# Interface mutations in an antibody Fv designed against a bacterial HTH ArsR-type domain-containing protein

Target sequence: MKKTASAFKAIGEPNRLKIVELLSSGEKCVCEIEAALDLPQNLVSHHLRVLREADLITVCCEAQWKHYSLNKKSINSLAKNLQNLTHKKCSNISPRKSCTL

Starting Fv: VH: QVQLVQSGAEVKKPGESLKISCKGSGYSFRYLAIGWVRQKPGKGLEWVGIIALRSGITRYSPSFQGLVTFSADKSSSTAYLQWSSLQASDTAIYYCARLNTLTPSYAMDVWGQGTTVTVSS VL: QSVLTQPPSASGTPGQRVTISCSGGSSNIGSNYVNWYQQLPATAPKLLIYNTNQRPSGVSDRFSGSKSGTSASLAISGLQSVDEADYFCAARGVRGLRMLFGGGTKLTVL

Here is the predicted structure of the unmutated complex.
Amino acid sequence: MKKTASAFKAIGEPNRLKIVELLSSGEKCVCEIEAALDLPQNLVSHHLRVLREADLITVCCEAQWKHYSLNKKSINSLAKNLQNLTHKKCSNISPRKSCTL
Amino acid sequence: QVQLVQSGAEVKKPGESLKISCKGSGYSFRYLAIGWVRQKPGKGLEWVGIIALRSGITRYSPSFQGLVTFSADKSSSTAYLQWSSLQASDTAIYYCARLNTLTPSYAMDVWGQGTTVTVSS
Amino acid sequence: QSVLTQPPSASGTPGQRVTISCSGGSSNIGSNYVNWYQQLPATAPKLLIYNTNQRPSGVSDRFSGSKSGTSASLAISGLQSVDEADYFCAARGVRGLRMLFGGGTKLTVL
Repeated sequence: MKKTASAFKAIGEPNRLKIVELLSSGEKCVCEIEAALDLPQNLVSHHLRVLREADLITVCCEAQWKHYSLNKKSINSLAKNLQNLTHKKCSNISPRKSCTL
Repeated sequence: QVQLVQSGAEVKKPGESLKISCKGSGYSFRYLAIGWVRQKPGKGLEWVGIIALRSGITRYSPSFQGLVTFSADKSSSTAYLQWSSLQASDTAIYYCARLNTLTPSYAMDVWGQGTTVTVSS
Repeated sequence: QSVLTQPPSASGTPGQRVTISCSGGSSNIGSNYVNWYQQLPATAPKLLIYNTNQRPSGVSDRFSGSKSGTSASLAISGLQSVDEADYFCAARGVRGLRMLFGGGTKLTVL
């Protein structure tokens, strides 16, 4: 529950959602993310840090390059947690008289 | 041994199209980001923009937006710069350079030899 | 129309120390690292200094860079005739991977 709330907080910012969307087509180097976003450099770095600390993206250094990918397991878990909230049944609710507008 | 080799000099008339190339060798092409830089005769360096060769993601300098097009062929490790309609003011040397994106400054650490483009009536 | 301002020329005699200034603003030099490029006559630019004060392999320690606030400086100690070239500062702008260049400084070795 605490990890779920933190992950929603991390995605719930327009620019961080844009980064997640960009990475949906595959891994990107930091330069590709910065080229795609119209943001200050330090703000892009901040958003990447927030997403990485929420375990929603992963970072890898390969040779001379740093690249980012979605953490698909974490994102799928977040989606499941949200869906599970809509499948809970109401209990002990009297029909018609307990449910008011 | 990392190299960028550019296509040869071009002499053109106003209104003609042109595509020049920048071929990379001696390194992994997977994350190559190529910057284009213009130098008019007797003038300084001007940023044209960047292309990431694997993804095709581009960003143009505002001064060049709509005036040039970047493209890439990742199978040949080649970046391209093209004009649909050249003007006399496009006369310059055009450099390609590799951006080192591990450096915070995004240093251009490898440069092509330049392609001289002359546009005159 | 350079956003970064350099003196158009500089000069010195062999053995002297010369500095080349680069003036910008809070949205470029003030927020970002600075690169310096050397361009020898009729050649492509070469990276001389990156990350404000770092030298790539093969660049003499006679070259050093620094910045203070919105201004950057390239220093060349022990000036040699082979240092006669154009020198350009560069910095990232705040947005969209925009690289900014100074107008260049022509260094003459007397």

The site on this ArsR-type protein centered on a helix bearing Cys31, Glu32, Glu34, Ala35 and Ala36. To one side, the loop from Asp38 to Pro40 led into Gln41. To the other lay the loop from Glu27 to Cys29 and a region of strands and loop carrying Glu62, Gln64, Trp65 and His67. Binder residues are labeled VH or VL and numbered sequentially along each chain, and unlabeled residues belong to the target.

In the starting Fv, CDR-H1 lay against Trp65 and His67, and CDR-H2 met the helix at Glu32 and Ala35. CDR-H3 reached Cys31, Glu34 and the Trp65 region, while CDR-L3 covered the stretch from the helix to Gln41.

Every structure and binding effect described here came from computation rather than experiment. Each variant was built on and compared with the template, the best design up to that point.

## The VH loops and their bases

VH p.Ser55Lys weakened predicted binding. In CDR-H2, the serine had formed a hydrogen bond with Glu32. A lysine could in principle pair with that carboxylate, but the variant could not be placed reliably on the target, so its contacts were unknown. The position may suit a short hydrogen-bond donor better than a long, charged side chain near Lys28.

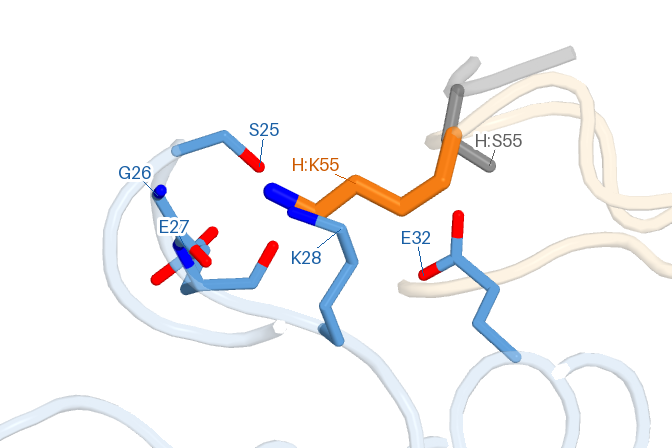
VH p.Ser55Lys overlaid on the template's pose, with the old side chain in gray, the new one in orange and target residues, including Glu27, Lys28 and Glu32, in blue. Only one of the repeated predictions is pictured each time, with dashes for its possible hydrogen bonds; a bond that most other predictions lack is treated as absent in the text.

VH p.Leu102Gly was computed to be favorable, and this variant became the template. The CDR-H3 leucine had rested against Gln64, Trp65 and Lys66, whereas glycine only grazed the first two. VH Tyr31 also lost its packing with Trp65. These reduced contacts did not explain the gain, although glycine may have relieved crowding or allowed the loop a more comfortable backbone conformation.

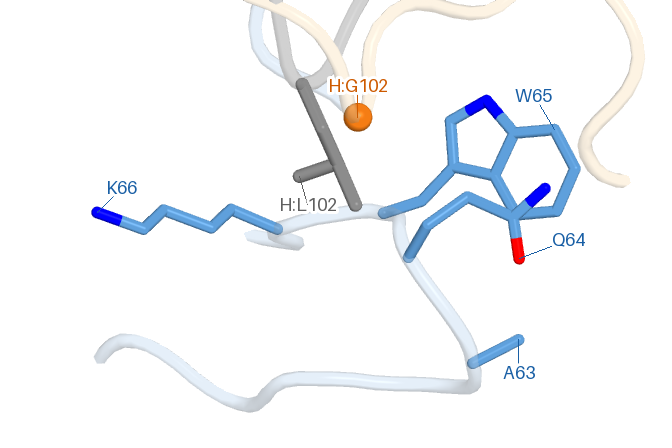
VH p.Leu102Gly beside target Gln64, Trp65 and Lys66.

With VH p.Tyr27Gln, predicted binding was essentially unchanged, and the template was kept. Neither the aromatic ring nor the smaller amide made a lasting contact with the target from this CDR-H1 position.

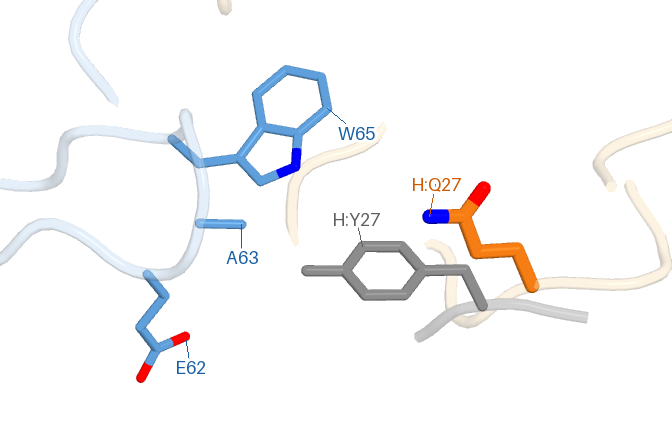
VH p.Tyr27Gln with target Glu62, Ala63 and Trp65.

VH p.Arg98Tyr was computed to be neutral and was not adopted. The mutation removed a positive charge from the base of CDR-H3, which might have mattered against an acidic site, but neither residue engaged the target consistently.

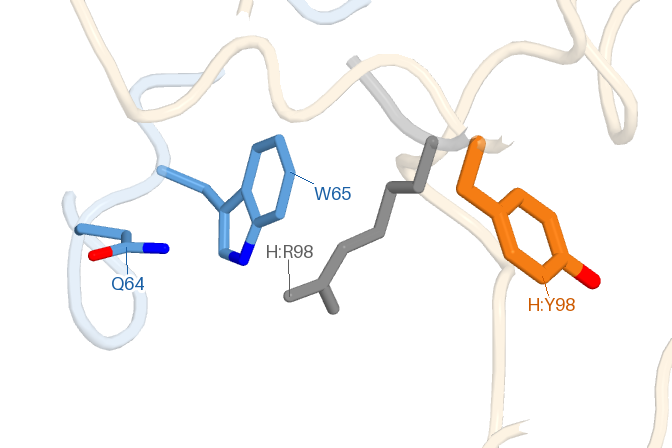
VH p.Arg98Tyr with target Gln64 and Trp65.

## CDR-L3 and the neighboring loops

VL p.Leu97Ile gave stronger predicted binding and was carried forward. Leucine had packed against Cys31 and Ala35 on the central helix, and isoleucine kept both contacts while adding Glu34. Branching closer to the backbone may have fitted this helical surface better. Elsewhere, VH Tyr31 regained its packing with Trp65, while the hydrogen bonds from VH Tyr31 to Glu27 and from VL Arg92 to Gln41 were lost.

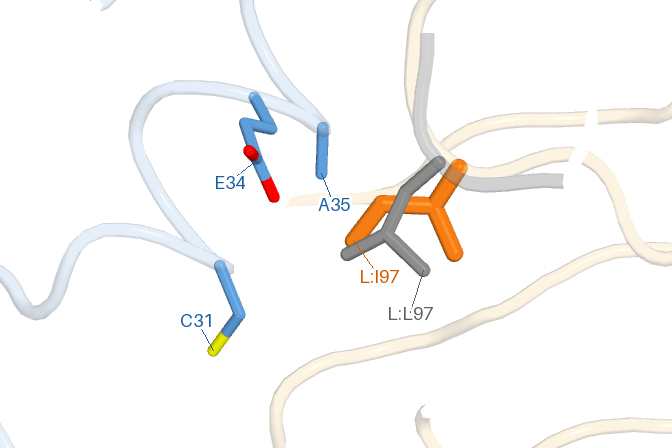
VL p.Leu97Ile beside target Cys31, Glu34 and Ala35.

The combination VH p.Gly102Gln + VL p.Asn32Ile was computed to be unfavorable and was set aside. The glutamine packed against Gln64 and Trp65 and formed a hydrogen bond with the Gln64 backbone. VH Tyr31 recovered its bond to Glu27, but VH Thr101 lost one to Trp65. In CDR-L1, the asparagine had lightly brushed Gln41, and isoleucine found no stable partner. As with the earlier leucine, more contact from VH position 102 did not translate into a better design, although the VL mutation could also have caused the decline.

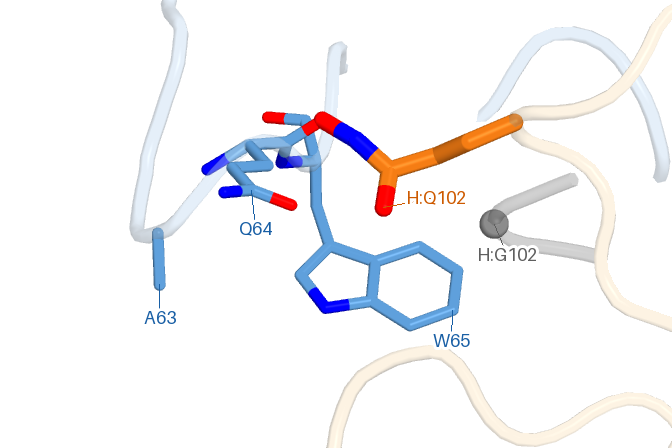
VH p.Gly102Gln beside target Ala63, Gln64 and Trp65.

VL p.Gly93Asp made no appreciable difference to predicted binding, so glycine stayed. Both residues used their backbone to form a hydrogen bond with Gln41, and the added carboxylate gained no contact of its own.

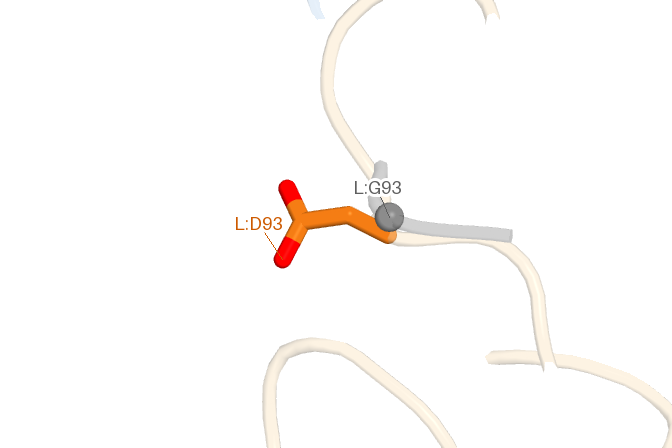
VL p.Gly93Asp, with no target residue near enough to be drawn.

For VL p.Gly96Trp, predicted binding was much weaker, and the template was retained. This CDR-L3 glycine had formed a main-chain hydrogen bond with the backbone of Leu39. The variant yielded no dependable model of the complex. The close approach of the two backbones plausibly left too little room for an indole ring, or the loop needed a conformation that glycine adopts most easily.

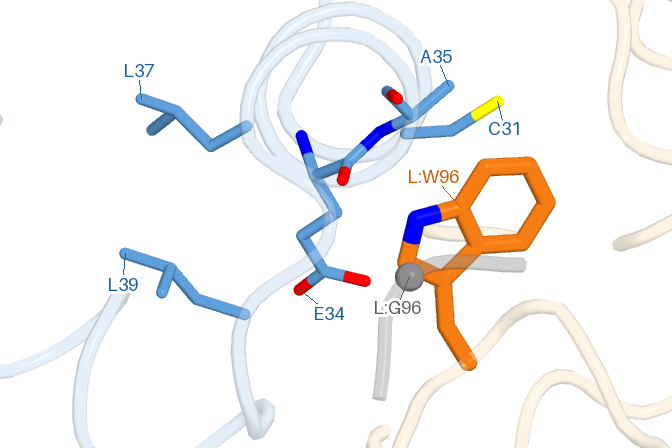
VL p.Gly96Trp with target Cys31, Glu34, Ala35, Leu37 and Leu39.

## The central helix and its flanks

VH p.Ala52Phe + VH p.Arg59Trp made predicted binding much stronger, and both CDR-H2 mutations entered the template. Alanine had touched only Glu32, whereas the phenylalanine extended over Cys31 as well. Arginine had formed hydrogen bonds with the backbone of Ala35 and Ala36 while lying against Ala35 and Asp38. Tryptophan gave up those bonds, kept the packing and formed a hydrogen bond with Asp38. The bond from VH Tyr31 to Glu27 also returned.

Small residues such as Cys31 and Ala35 leave a helix surface accessible to broad, flat side chains, so the rings probably covered it more completely. Neither mutation was tested alone, and the gain could not be assigned to either one.

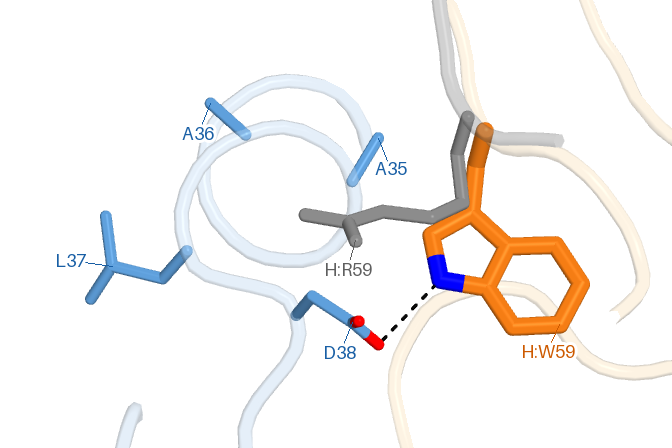
VH p.Arg59Trp beside target Ala35, Ala36, Leu37 and Asp38.

VH p.Thr103Ile left predicted binding about where it was and was not kept. The CDR-H3 threonine had made only marginal contact with Gln64, and the more hydrophobic isoleucine made none that persisted. VH Tyr31 lost its hydrogen bond to Glu27 without evident cost.

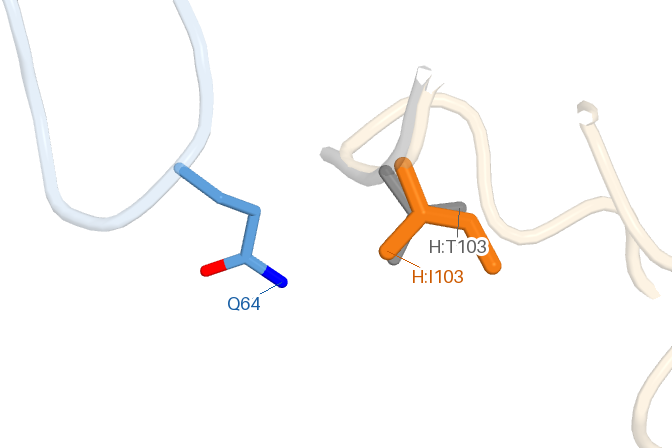
VH p.Thr103Ile with target Gln64.

VL p.Gly96Ile was computed to be strongly unfavorable, and glycine remained in the template. Isoleucine packed against Glu34 and Gln41, but the backbone hydrogen bond to Leu39 disappeared. The disturbance spread along CDR-L3: VL Gly93 lost its backbone bond to Gln41, VL Arg95 its packing with Asp38, and VL Ile97 its packing with Glu34. A new hydrogen bond from VL Arg92 to Gln41 and a salt bridge from VL Arg95 to Asp38 did not compensate. Together with the tryptophan variant, this suggested that bulk here prevented the loop from seating against the target backbone.

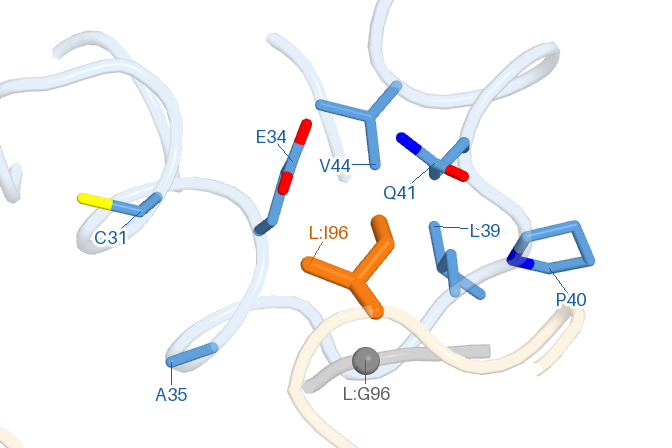
VL p.Gly96Ile among target residues including Glu34, Leu39, Pro40 and Gln41.

VH p.Thr101Ser had little effect on predicted binding, and threonine was retained. Serine reproduced both the packing against Cys31 and the hydrogen bond to Trp65, so the threonine methyl group appeared dispensable at this CDR-H3 position.

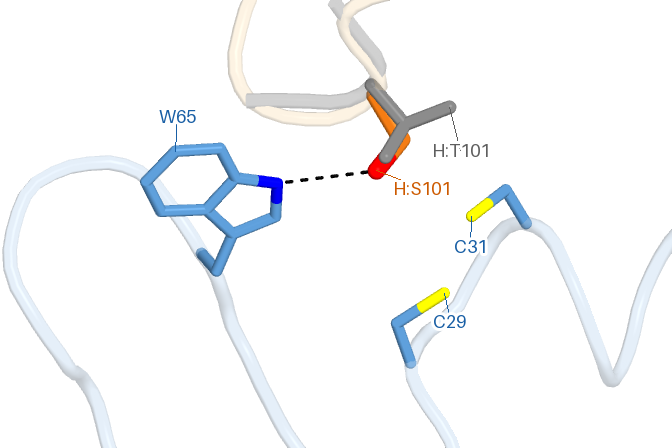
VH p.Thr101Ser with target Cys29, Cys31 and Trp65.

With VH p.Ile57Lys + VH p.Thr101Ala, predicted binding was far weaker, and the variant was dropped. The CDR-H2 isoleucine had lain across Lys28, Glu32, Ala35 and Ala36, while the threonine had contacted Cys31 and Trp65. The variant's placement was too uncertain for new contacts to be read. Lysine would bring a positive charge into a packed position beside Lys28, and alanine lacks the hydroxyl that serine had preserved. Either change, or both, could have been responsible.

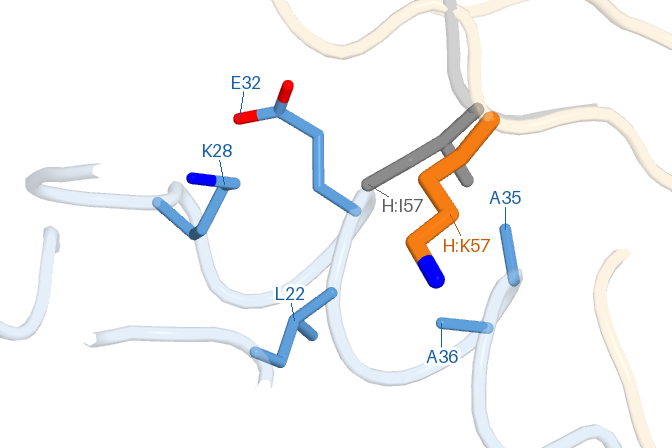
VH p.Ile57Lys overlaid on the template's pose, with target Leu22, Lys28, Glu32, Ala35 and Ala36.

## The Gln41 and His67 edges

VL p.Val94Leu was neutral in the computation and was not carried forward. Leucine preserved the main-chain hydrogen bond to the Gln41 backbone and added packing against Pro40. VL Asn32 gained a hydrogen bond to Gln41, while VL Arg95 lost its packing with Asp38. As at VL position 93, the backbone interaction seemed to matter more than the side chain.

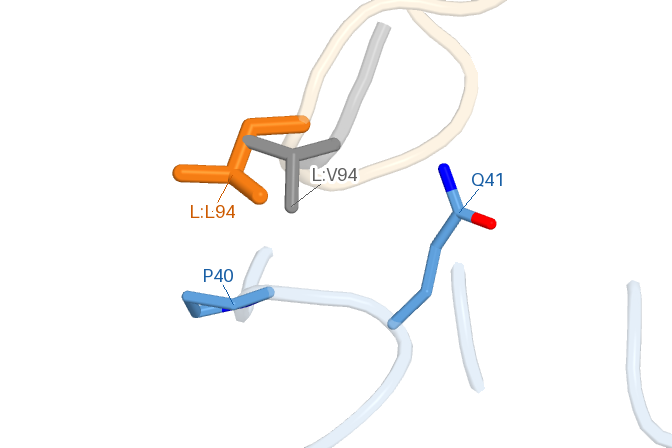
VL p.Val94Leu beside target Pro40 and Gln41.

VH p.Tyr31Phe + VL p.Arg92Tyr resulted in weaker predicted binding, leaving the template unchanged. Without the hydroxyl, phenylalanine lost the hydrogen bond to Glu27, although it still packed against Cys29, Trp65 and His67 and now touched Glu27 and Lys28. In CDR-L3, the arginine had formed a salt bridge with Glu34 and rested against Gln41, and tyrosine held no lasting contact. VL Gly93 also lost its bond to Gln41 and VL Ile97 its contact with Cys31, while VL Arg95 gained a salt bridge to Asp38. Loss of the Glu34 charge pair was a plausible cause, but it was not isolated.

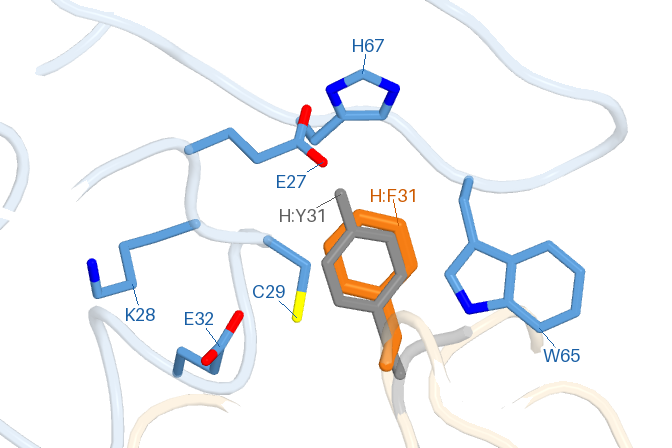
VH p.Tyr31Phe among target residues including Glu27, Lys28, Cys29, Trp65 and His67.

VH p.Tyr31Met gave predicted binding comparable to the template's and was not adopted. Methionine contacted only His67, giving up the Glu27 hydrogen bond and the packing against Cys29 and Trp65. The contacts did not account for this tolerance, but it pointed indirectly to VL p.Arg92Tyr as the costlier mutation in the preceding pair.

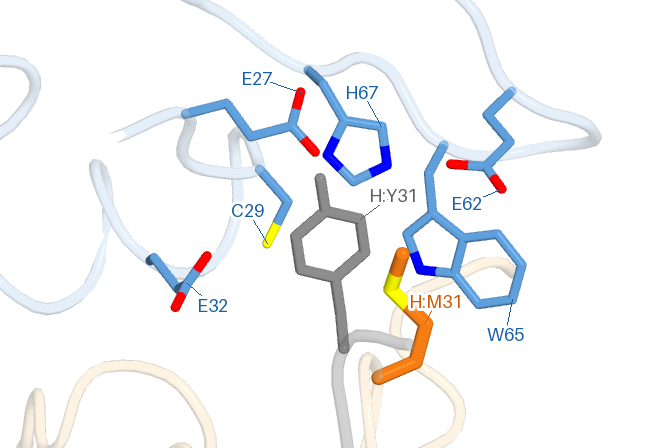
VH p.Tyr31Met with target residues including Glu27, Cys29, Trp65 and His67.

## The interface as a whole

The best design carried VH p.Ala52Phe + VH p.Arg59Trp + VH p.Leu102Gly + VL p.Leu97Ile. Its predicted binding was much stronger than that of the starting Fv, and its interface was modelled with confidence. That model also showed VH Phe29 against Trp65, salt bridges from VH Arg30 to Glu27 and Glu62, and VH Tyr106 packing against Cys31 and hydrogen-bonding to Glu34. These binder positions were never varied.

Final Fv: VH: QVQLVQSGAEVKKPGESLKISCKGSGYSFRYLAIGWVRQKPGKGLEWVGIIFLRSGITWYSPSFQGLVTFSADKSSSTAYLQWSSLQASDTAIYYCARLNTGTPSYAMDVWGQGTTVTVSS VL: QSVLTQPPSASGTPGQRVTISCSGGSSNIGSNYVNWYQQLPATAPKLLIYNTNQRPSGVSDRFSGSKSGTSASLAISGLQSVDEADYFCAARGVRGIRMLFGGGTKLTVL

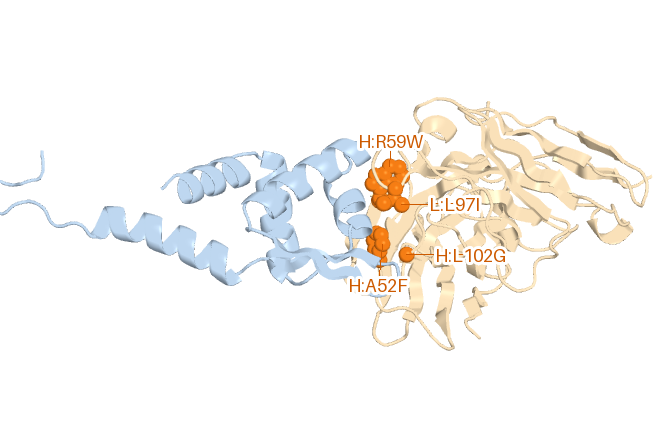
The whole final complex, with the target in pale blue, the binder in pale orange and the side chains that differ from the start as orange spheres.

Overall, the predictions favored hydrophobic and aromatic coverage of the helix from Cys31 to Ala36. This came from VH Phe52 and VH Trp59 as a pair, with branched aliphatic side chains at VL position 97 and probably VH position 57. They also favored keeping polar partners for the helix's glutamates: the short hydroxyl of VH Ser55 for Glu32 and, less certainly, the charge of VL Arg92 for Glu34. Near Trp65, the preferred arrangement was compact, with glycine at VH position 102 and either threonine or serine at VH position 101. Along Leu39 to Gln41, it was a close backbone fit by CDR-L3, with glycine at VL position 96.

The single mutations at VH positions 27, 31, 98 and 103 and VL positions 93 and 94 offered no predicted gain. The predictions argued most clearly against bulk at VL position 96, and also against lysine at VH position 55. On the evidence of paired mutations only, they suggested caution about placing a charge at VH position 57, removing the hydroxyl at VH position 101 or replacing VL Arg92.